Designing a minibinder against ribosomal protein L21

The target was the 50S ribosomal protein L21 from Candidatus Daviesbacteria, or possibly one domain of it.

Target sequence: MDWVIFELGGRQYQIRPGEELEVDRLPDSTKKLSLDKILMLSEKGKIELGKPYIKKNLSVEVVKNVRHKKIRVATYKAKSNERKVMGQRREVTIVKLLP

Starting binder, a helical protein of 88 residues: QSEYERRRYRLEALVAVALYIVMNGIDIGELDKKQIRKFRKMANRIAREMGDPDARISERELVRFLRRVAREPNPPAFLLRLLNELRQ

In silico complex, binder last:
């Protein structure tokens, strides 16, 4: 397996064996997830494109959940009497392709 | 197969080839003639597999598409968004 492109929660992702990937936050109870929407994959230099999806038994495991710090855009530029914090904390789940 | 569907399959094939190039770390802006011929054959094979049995993507069409992709700040994201739009 060289790499896989899949869809999860309406977003598309690419992952390689041994790679950690950020996806949108998964429920805390989720430790392992089967990939049912595989768009494209490469194995030994050969590619397959789904029609629309490829039937293959692939799963990811959850490594951890992460809550990123928001970016303070207004703090860098604000000169008003009010400070405003822009953006929200992005919550993600780190996953890894299972063999 | 409608002409619209056949054109869509051709575009999907071009997207798949561009994703292959990017995902394998090949410099999309520095393809030689041998690589262009290889990727043209790959694109036509994919288009035929998708449902356009008479697919004849030219080298010119491939290069034009790849140049468009090369101008994107995030080529993988652009390609995946385009694939999704084609399948709407």
């Amino acid at each position: 397996m060289d790499w896989v492109i899949f869809e999860l929660g309406g977003r598309q992702y690419q992952i390689r064996p041994g790679e950690e990937l950020e996806v949108d936050r998964l429920p805390d109870s989720t430790k392992k997830l089967s990939l049912d929407k595989i768009l494209m994959l490469s194995e030994k230099g050969k590619i397959e494109l789904g029609k629309p999806y490829i039937k293959k038994n692939l799963s990811v495991e959850v490594v951890k959940n992460v809550r990123h710090k928001k970016i303070r855009v207004a703090t860098y530029k604000a000169k008003s009497n009010e400070r405003k914090v822009m953006g929200q904390r992005r919550e993600v789940t780190i996953v890894k392709l299972l063999p | 197969q409608s002409e619209y569907e056949r054109r869509r399959y051709r575009l999907e094939a071009l997207v798949a080839v561009a994703l292959y190039i990017v995902m394998n770390g090949i410099d999309i802006g520095e393809l030689d003639k041998k690589q262009i011929r290889k990727f043209r054959k790959m694109a036509n094979r994919i288009a035929r597999e998708m449902g356009d049995p008479d697919a004849r993507i030219s080298e010119r069409e491939l290069v034009r598409f790849l140049r468009r992709v090369a101008r994107e700040p995030n080529p993988p994201a652009f390609l995946l968004r385009l694939l999704n739009e084609l399948r709407q």

The site was a set of strands carrying the target's W3, I5, Q12, Q14, M40, I47 and L49, bordered by loop residues R16, G45, G50, K51 and P52. Helices 1, 2 and 4 of the binder lay against it. All structures and binding outcomes here were computed, and none was measured. Each round made one or two swaps in the template, meaning the best design so far, and was judged against it.

Round 1. The swap was Y to E at position 20, in helix 1. The tyrosine had packed against the target's G45 and I47 and hydrogen-bonded to the G45 backbone. The predicted binding verdict was unfavorable, and the template stayed. Glutamate still touched I47 and found hydrogen bonds to the target's W3 and S42, but the binder's N24 lost its own bond to W3. A charged side chain was probably a poor substitute for a ring on this partly nonpolar surface.

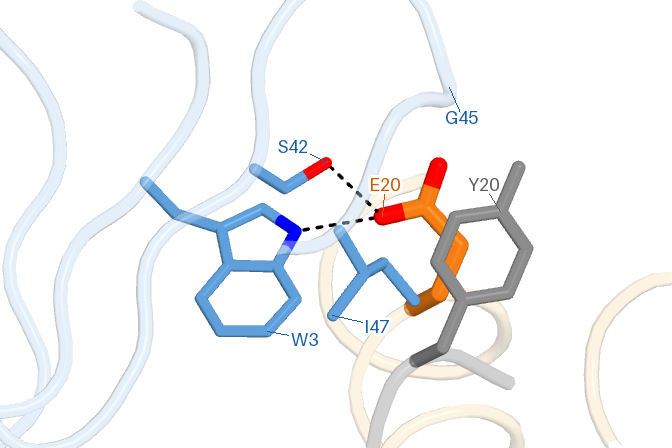
Y to E at position 20 near the target's W3, S42, G45 and I47, with the old side chain gray, the new one orange and target residues blue. The close-ups each come from a single predicted structure, whose polar contacts are dashed; the text follows the consensus of the predictions, so the two can differ.

Round 2. Two swaps came together: A to L at position 16, in helix 1, and R to Q at position 87, in helix 4. The alanine had rested on the target's M40, while the arginine had packed on P52 and hydrogen-bonded to the backbone of G50 and P52. Predicted binding went down sharply, and both swaps were dropped. The variant could not be placed reliably on the target. Crowding at 16 or lost contacts at 87 could have been responsible.

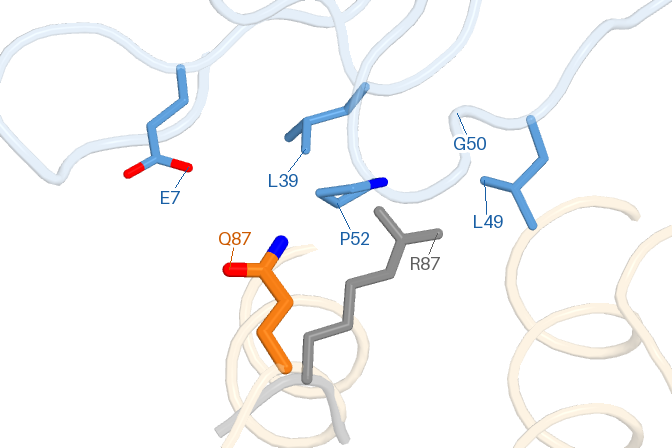
R to Q at position 87, overlaid on the template's pose, with the target's E7, L39, L49, G50 and P52.

Round 3. The swap was M to Q at position 50, in helix 2, where methionine had lain against the target's L49 and K51. The complex showed improved binding in the prediction, and this variant became the template. Glutamine kept both contacts and added a hydrogen bond to the backbone of the target's G50. A polar group may have suited this loop edge, though that did not establish a need for this particular bond.

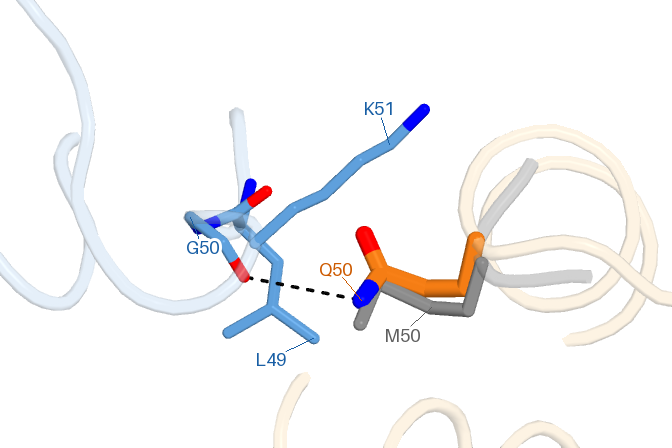
M to Q at position 50 with the target's L49, G50 and K51.

Round 4. The swap was M to R at position 23, in helix 1. Methionine had packed on the target's W3 and Q14, with a backbone hydrogen bond to R16. The predicted interaction suffered badly, so methionine stayed. Arginine made the same contacts, which therefore did not explain the result. One possibility was the cost of placing a positive charge close to the target's R16.

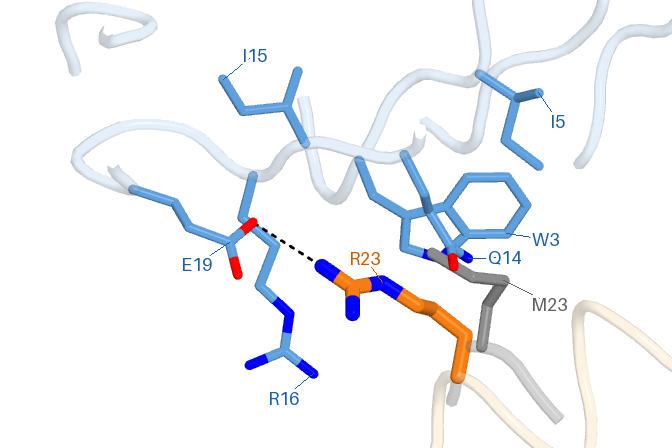
M to R at position 23 with the target's W3, I5, Q14, I15, R16 and E19.

Round 5. The swap was L to V at position 80, in helix 4, where leucine had touched the target's I5 and Q12. The computed verdict on binding was strongly unfavorable, and the template was kept. Valine touched the same two residues. Being shorter and branched near the backbone, it may have filled the space less well and suited the helix less.

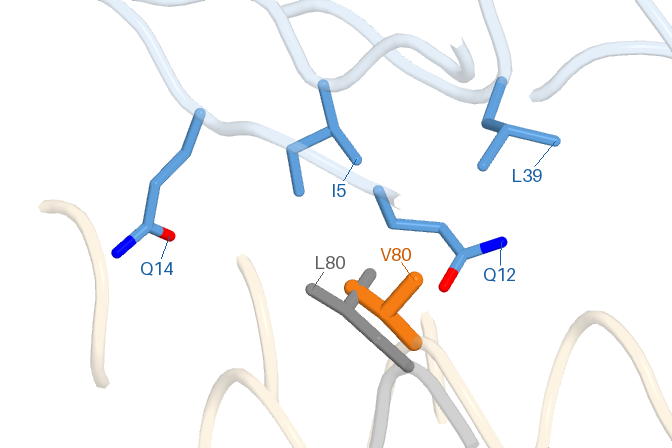
L to V at position 80 with the target's I5, Q12, Q14 and L39.

Round 6. This round paired M to L at position 23 with R to Y at position 87. The methionine had contacted the target's W3, Q14 and R16, and the arginine G50 and P52. Modelled binding fell steeply, and neither swap was kept. No dependable binding arrangement emerged. Both side chains had changed shape, so the loss could not be assigned to either.

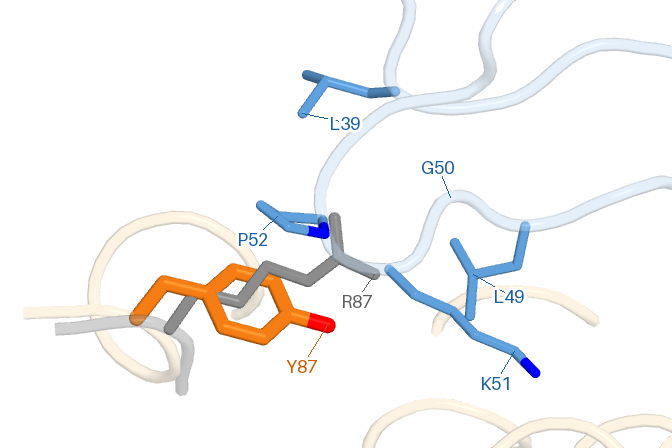
R to Y at position 87, overlaid on the template's pose, with the target's L39, L49, G50, K51 and P52.

Round 7. Both swaps were in helix 4: L to M at position 80 and N to A at position 84. Leucine had packed on the target's I5 and Q12, and asparagine had only grazed Q12. The complex was predicted to bind better, and the pair entered the template. M80 reached the target's Y13 and Q14 as well as I5 and Q12, and A84 settled on Q12. The binder's L83 gained contact with the target's M40 and L49, and its R87 with L39, although its Y20 lost the bond to G45 and its I46 left L49. A long, flexible side chain beside a small one may have seated the helix more closely, but the credit belonged to the pair.

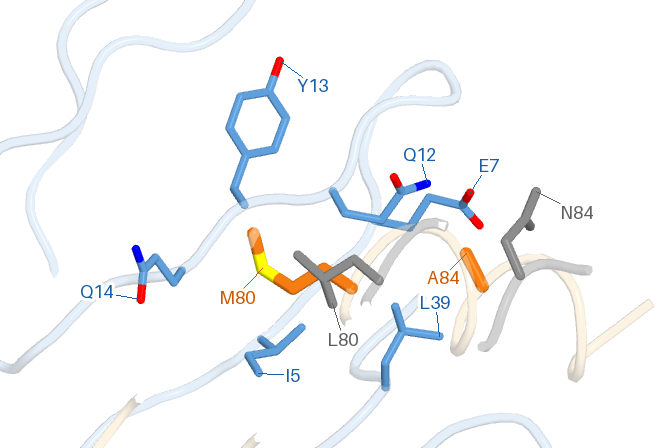
L to M at position 80 and N to A at position 84 with the target's I5, E7, Q12, Y13, Q14 and L39.

Round 8. The swap was E to Q at position 49, in helix 2. Glutamate had been linked to the target's K51 by a backbone hydrogen bond. The predicted interaction was essentially unaffected, and the template stood. Glutamine kept the bond, suggesting that the negative charge contributed little, even beside a lysine.

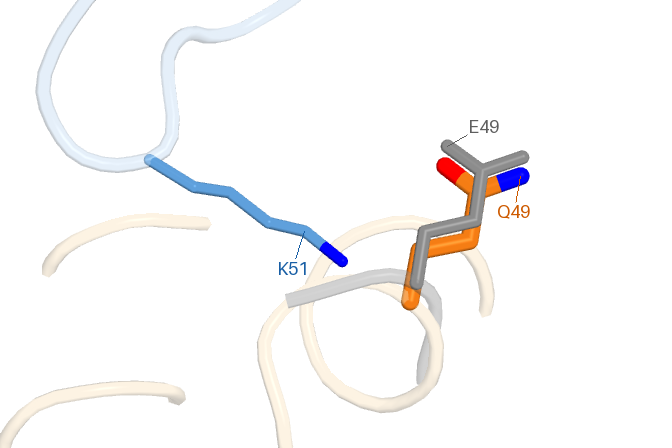
E to Q at position 49 with the target's K51.

Round 9. The swap was A to G at position 84, where alanine had packed on the target's Q12. The predicted binding verdict was neutral, and alanine stayed. Glycine only brushed the target's E7, Q12 and L39, so the alanine's methyl group apparently supplied little.

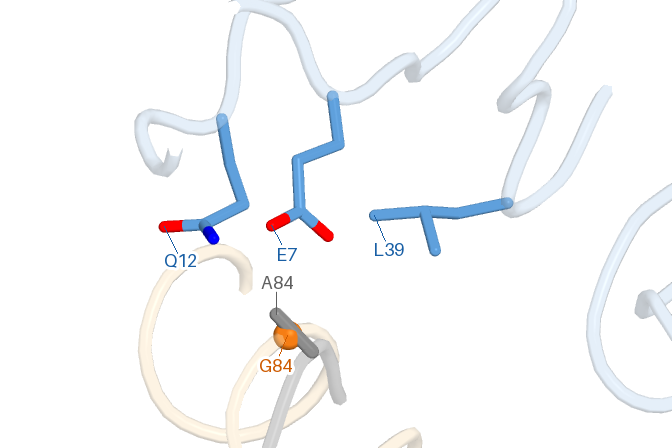
A to G at position 84 with the target's E7, Q12 and L39.

Round 10. The swap was L to M at position 14, a helix 1 residue with no consistent contact with the target. Computed binding stayed about where it was, as did the template. Methionine was also clear of the interface, which probably explained the indifference.

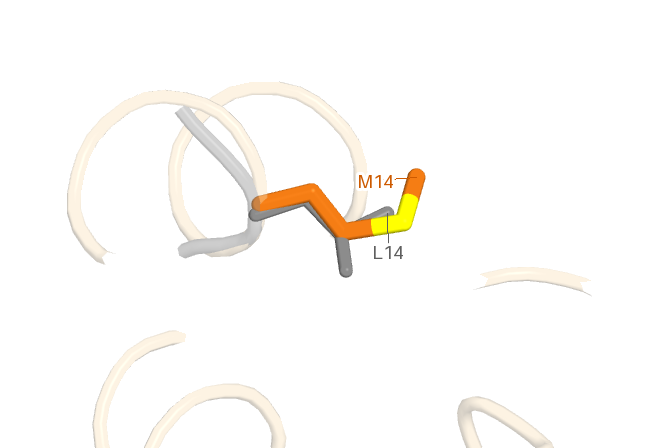
L to M at position 14, with no target residue near enough to draw.

Round 11. The swaps were L to W at position 19, in helix 1, and R to N at position 87. Leucine had sat on the target's I5 and M40, while arginine had packed on L39 and P52 and bonded to the G50 and P52 backbone. The complex showed severely impaired binding in the prediction and was set aside. The binder shifted, putting W19 on the target's Q12, L39 and M40, and N87 on K51. The binder's E12 gained a salt bridge to K51, but its Y20 left I47 and its M23 left W3 and R16. The bulky tryptophan may have forced the move, though neither swap was tested alone.

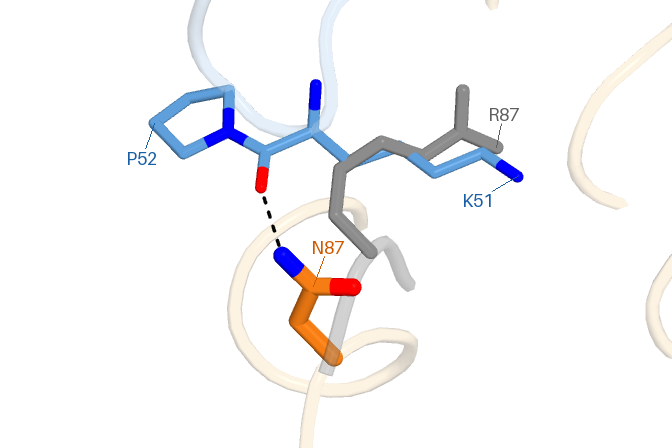
R to N at position 87, with the earlier binder overlaid on the variant's pose, beside the target's K51 and P52.

Round 12. The swap was R to L at position 87, replacing the arginine that had touched the target's L39 and P52 and bonded to the G50 and P52 backbone. The predicted interaction benefited, and leucine joined the template. It gave up both hydrogen bonds but packed against the target's L39, L49, G50 and P52, while the binder's Q88 gained a hydrogen bond to Y53. This largely nonpolar patch seemed to prefer a compact hydrophobic side chain to a charged one.

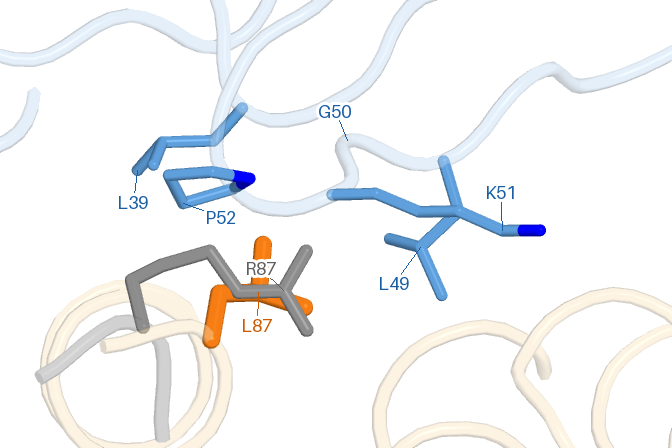
R to L at position 87 with the target's L39, L49, G50, K51 and P52.

Round 13. Both swaps were in helix 1: A to F at position 16 and M to V at position 23. Alanine had touched the target's M40 and L49, and methionine W3, Q14 and R16. The predicted verdict on binding was heavily unfavorable, and the template was retained. The binder moved, with F16 still on M40 and L49 but V23 now on the target's I5, Q12, Y13 and Q14. The binder's L19 lost I5 and M40, and its Y20 lost I47. Enlarging one side chain while shortening another may have tipped the helix, with the share of each unknown.

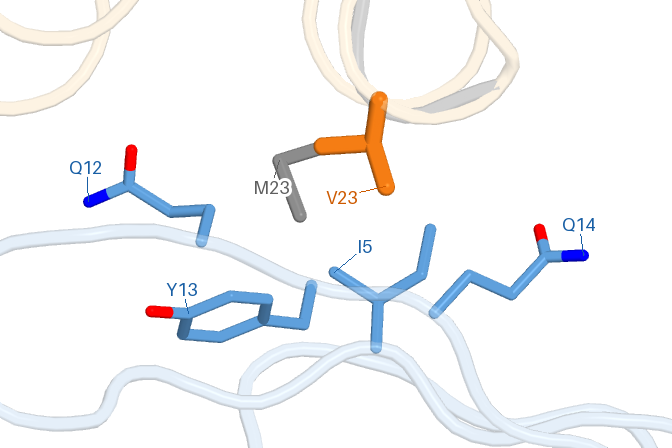
M to V at position 23, with the earlier binder overlaid on the variant's pose, beside the target's I5, Q12, Y13 and Q14.

Round 14. The swap was Q to Y at position 50. Glutamine had packed on the target's L49 and K51 and bonded to the G50 backbone. Predicted binding held roughly steady, so glutamine remained. Tyrosine kept the packing and bonded to the L49 backbone instead, while the binder's A16, E49 and L87 each lost a contact. The position evidently had room for a larger polar residue.

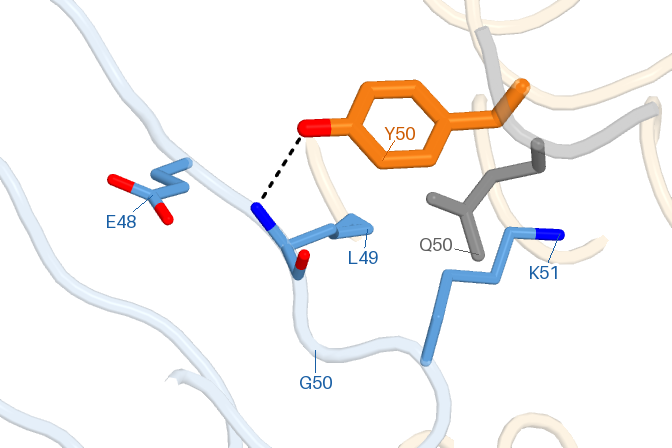
Q to Y at position 50 with the target's E48, L49, G50 and K51.

Round 15. The swap was E to Y at position 49, whose glutamate had shared a backbone hydrogen bond with the target's K51. The complex showed greatly weakened binding in the model, and the swap was discarded. The prediction offered no trustworthy placement, so contacts could not explain the loss. Since glutamine had been tolerated, the ring's bulk was a likelier cause than the missing charge.

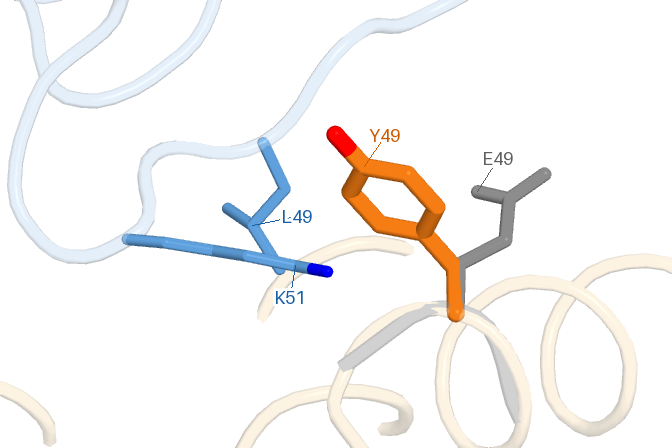
E to Y at position 49, overlaid on the template's pose, with the target's L49 and K51.

Round 16. This round combined L to E at position 19 with Q to Y at position 50. Leucine had packed on the target's I5 and M40, and glutamine had contacted L49, G50 and K51. The predicted interaction suffered heavily, leaving the template as it was. The binder's position on the target became uncertain. The tyrosine alone had been neutral in round 14, which pointed to E19, presumably because it put a charge against two hydrophobic side chains.

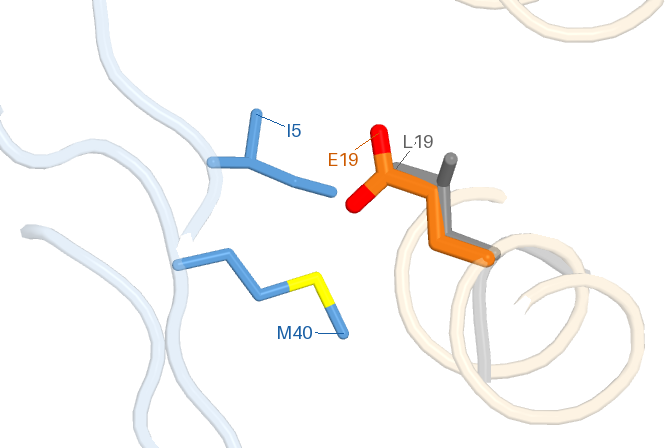
L to E at position 19, overlaid on the template's pose, with the target's I5 and M40.

Round 17. The swap was Q to E at position 50, again replacing the glutamine that had met the target's L49, G50 and K51. The computed binding verdict was neutral, and glutamine was kept. Glutamate touched only L49 and formed no salt bridge with K51. The binder's A84 gained contact with the target's L39, while its A16, E49 and L87 each lost a contact. The hydrogen bond to G50 thus appeared dispensable.

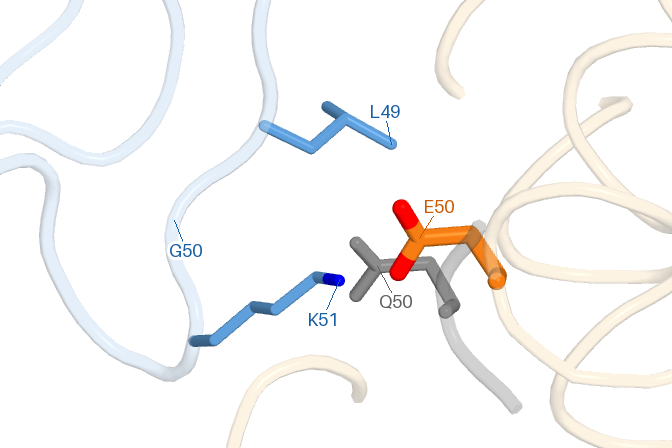
Q to E at position 50 with the target's L49, G50 and K51.

Round 18. The swap was M to F at position 80, where methionine had spanned the target's I5, Q12, Y13 and Q14. Predicted binding went far down, and methionine stayed. Phenylalanine kept I5, Q12 and Q14 but missed Y13. Taken with the valine result, this suggested that the spot needed both reach and flexibility, which a rigid ring could not combine.

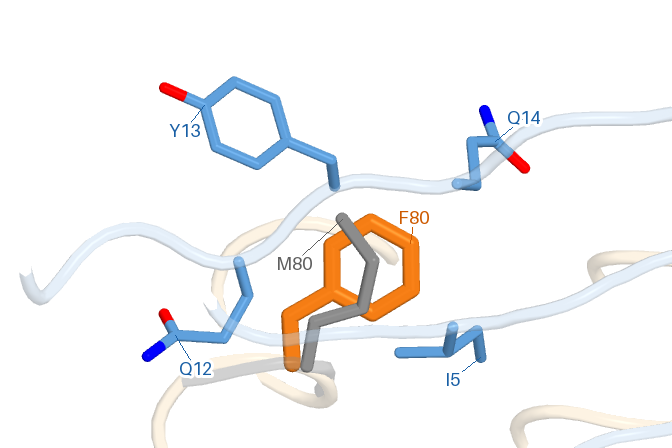
M to F at position 80 with the target's I5, Q12, Y13 and Q14.

The best design was the template from round 12, carrying M to Q at position 50, L to M at position 80, N to A at position 84 and R to L at position 87. It was predicted to bind far better than the start, with a confidently modelled interface.

Final binder: QSEYERRRYRLEALVAVALYIVMNGIDIGELDKKQIRKFRKMANRIAREQGDPDARISERELVRFLRRVAREPNPPAFLMRLLAELLQ

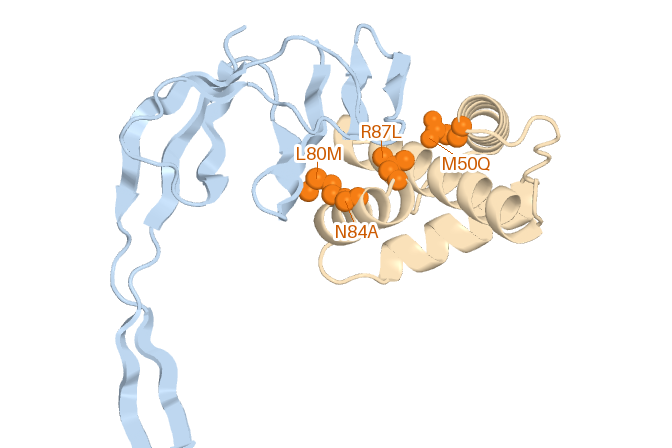
The final complex, with the target pale blue, the binder pale orange and the side chains that differ from the start as orange spheres.

The predictions favored a closely fitted, mostly nonpolar interface carried by helices 1 and 4. In helix 1, that meant leucine at 19 on the target's I5 and M40, tyrosine at 20 on I47, and methionine at 23 on W3 and Q14. Alanine at 16 also remained, though larger residues there were tried only in pairs. In helix 4, the predictions favored flexible methionine at 80 across the target's I5 and Q12 to Q14, a small residue at 84, and leucine at 87 among L39, L49 and P52, with the binder's L83 covering M40 and L49. Helix 2 was more forgiving, accepting glutamine, glutamate or tyrosine at 50 and glutamate or glutamine at 49. The predictions disfavored glutamate at 19 or 20, arginine at 23, valine or phenylalanine at 80, and tyrosine at 49.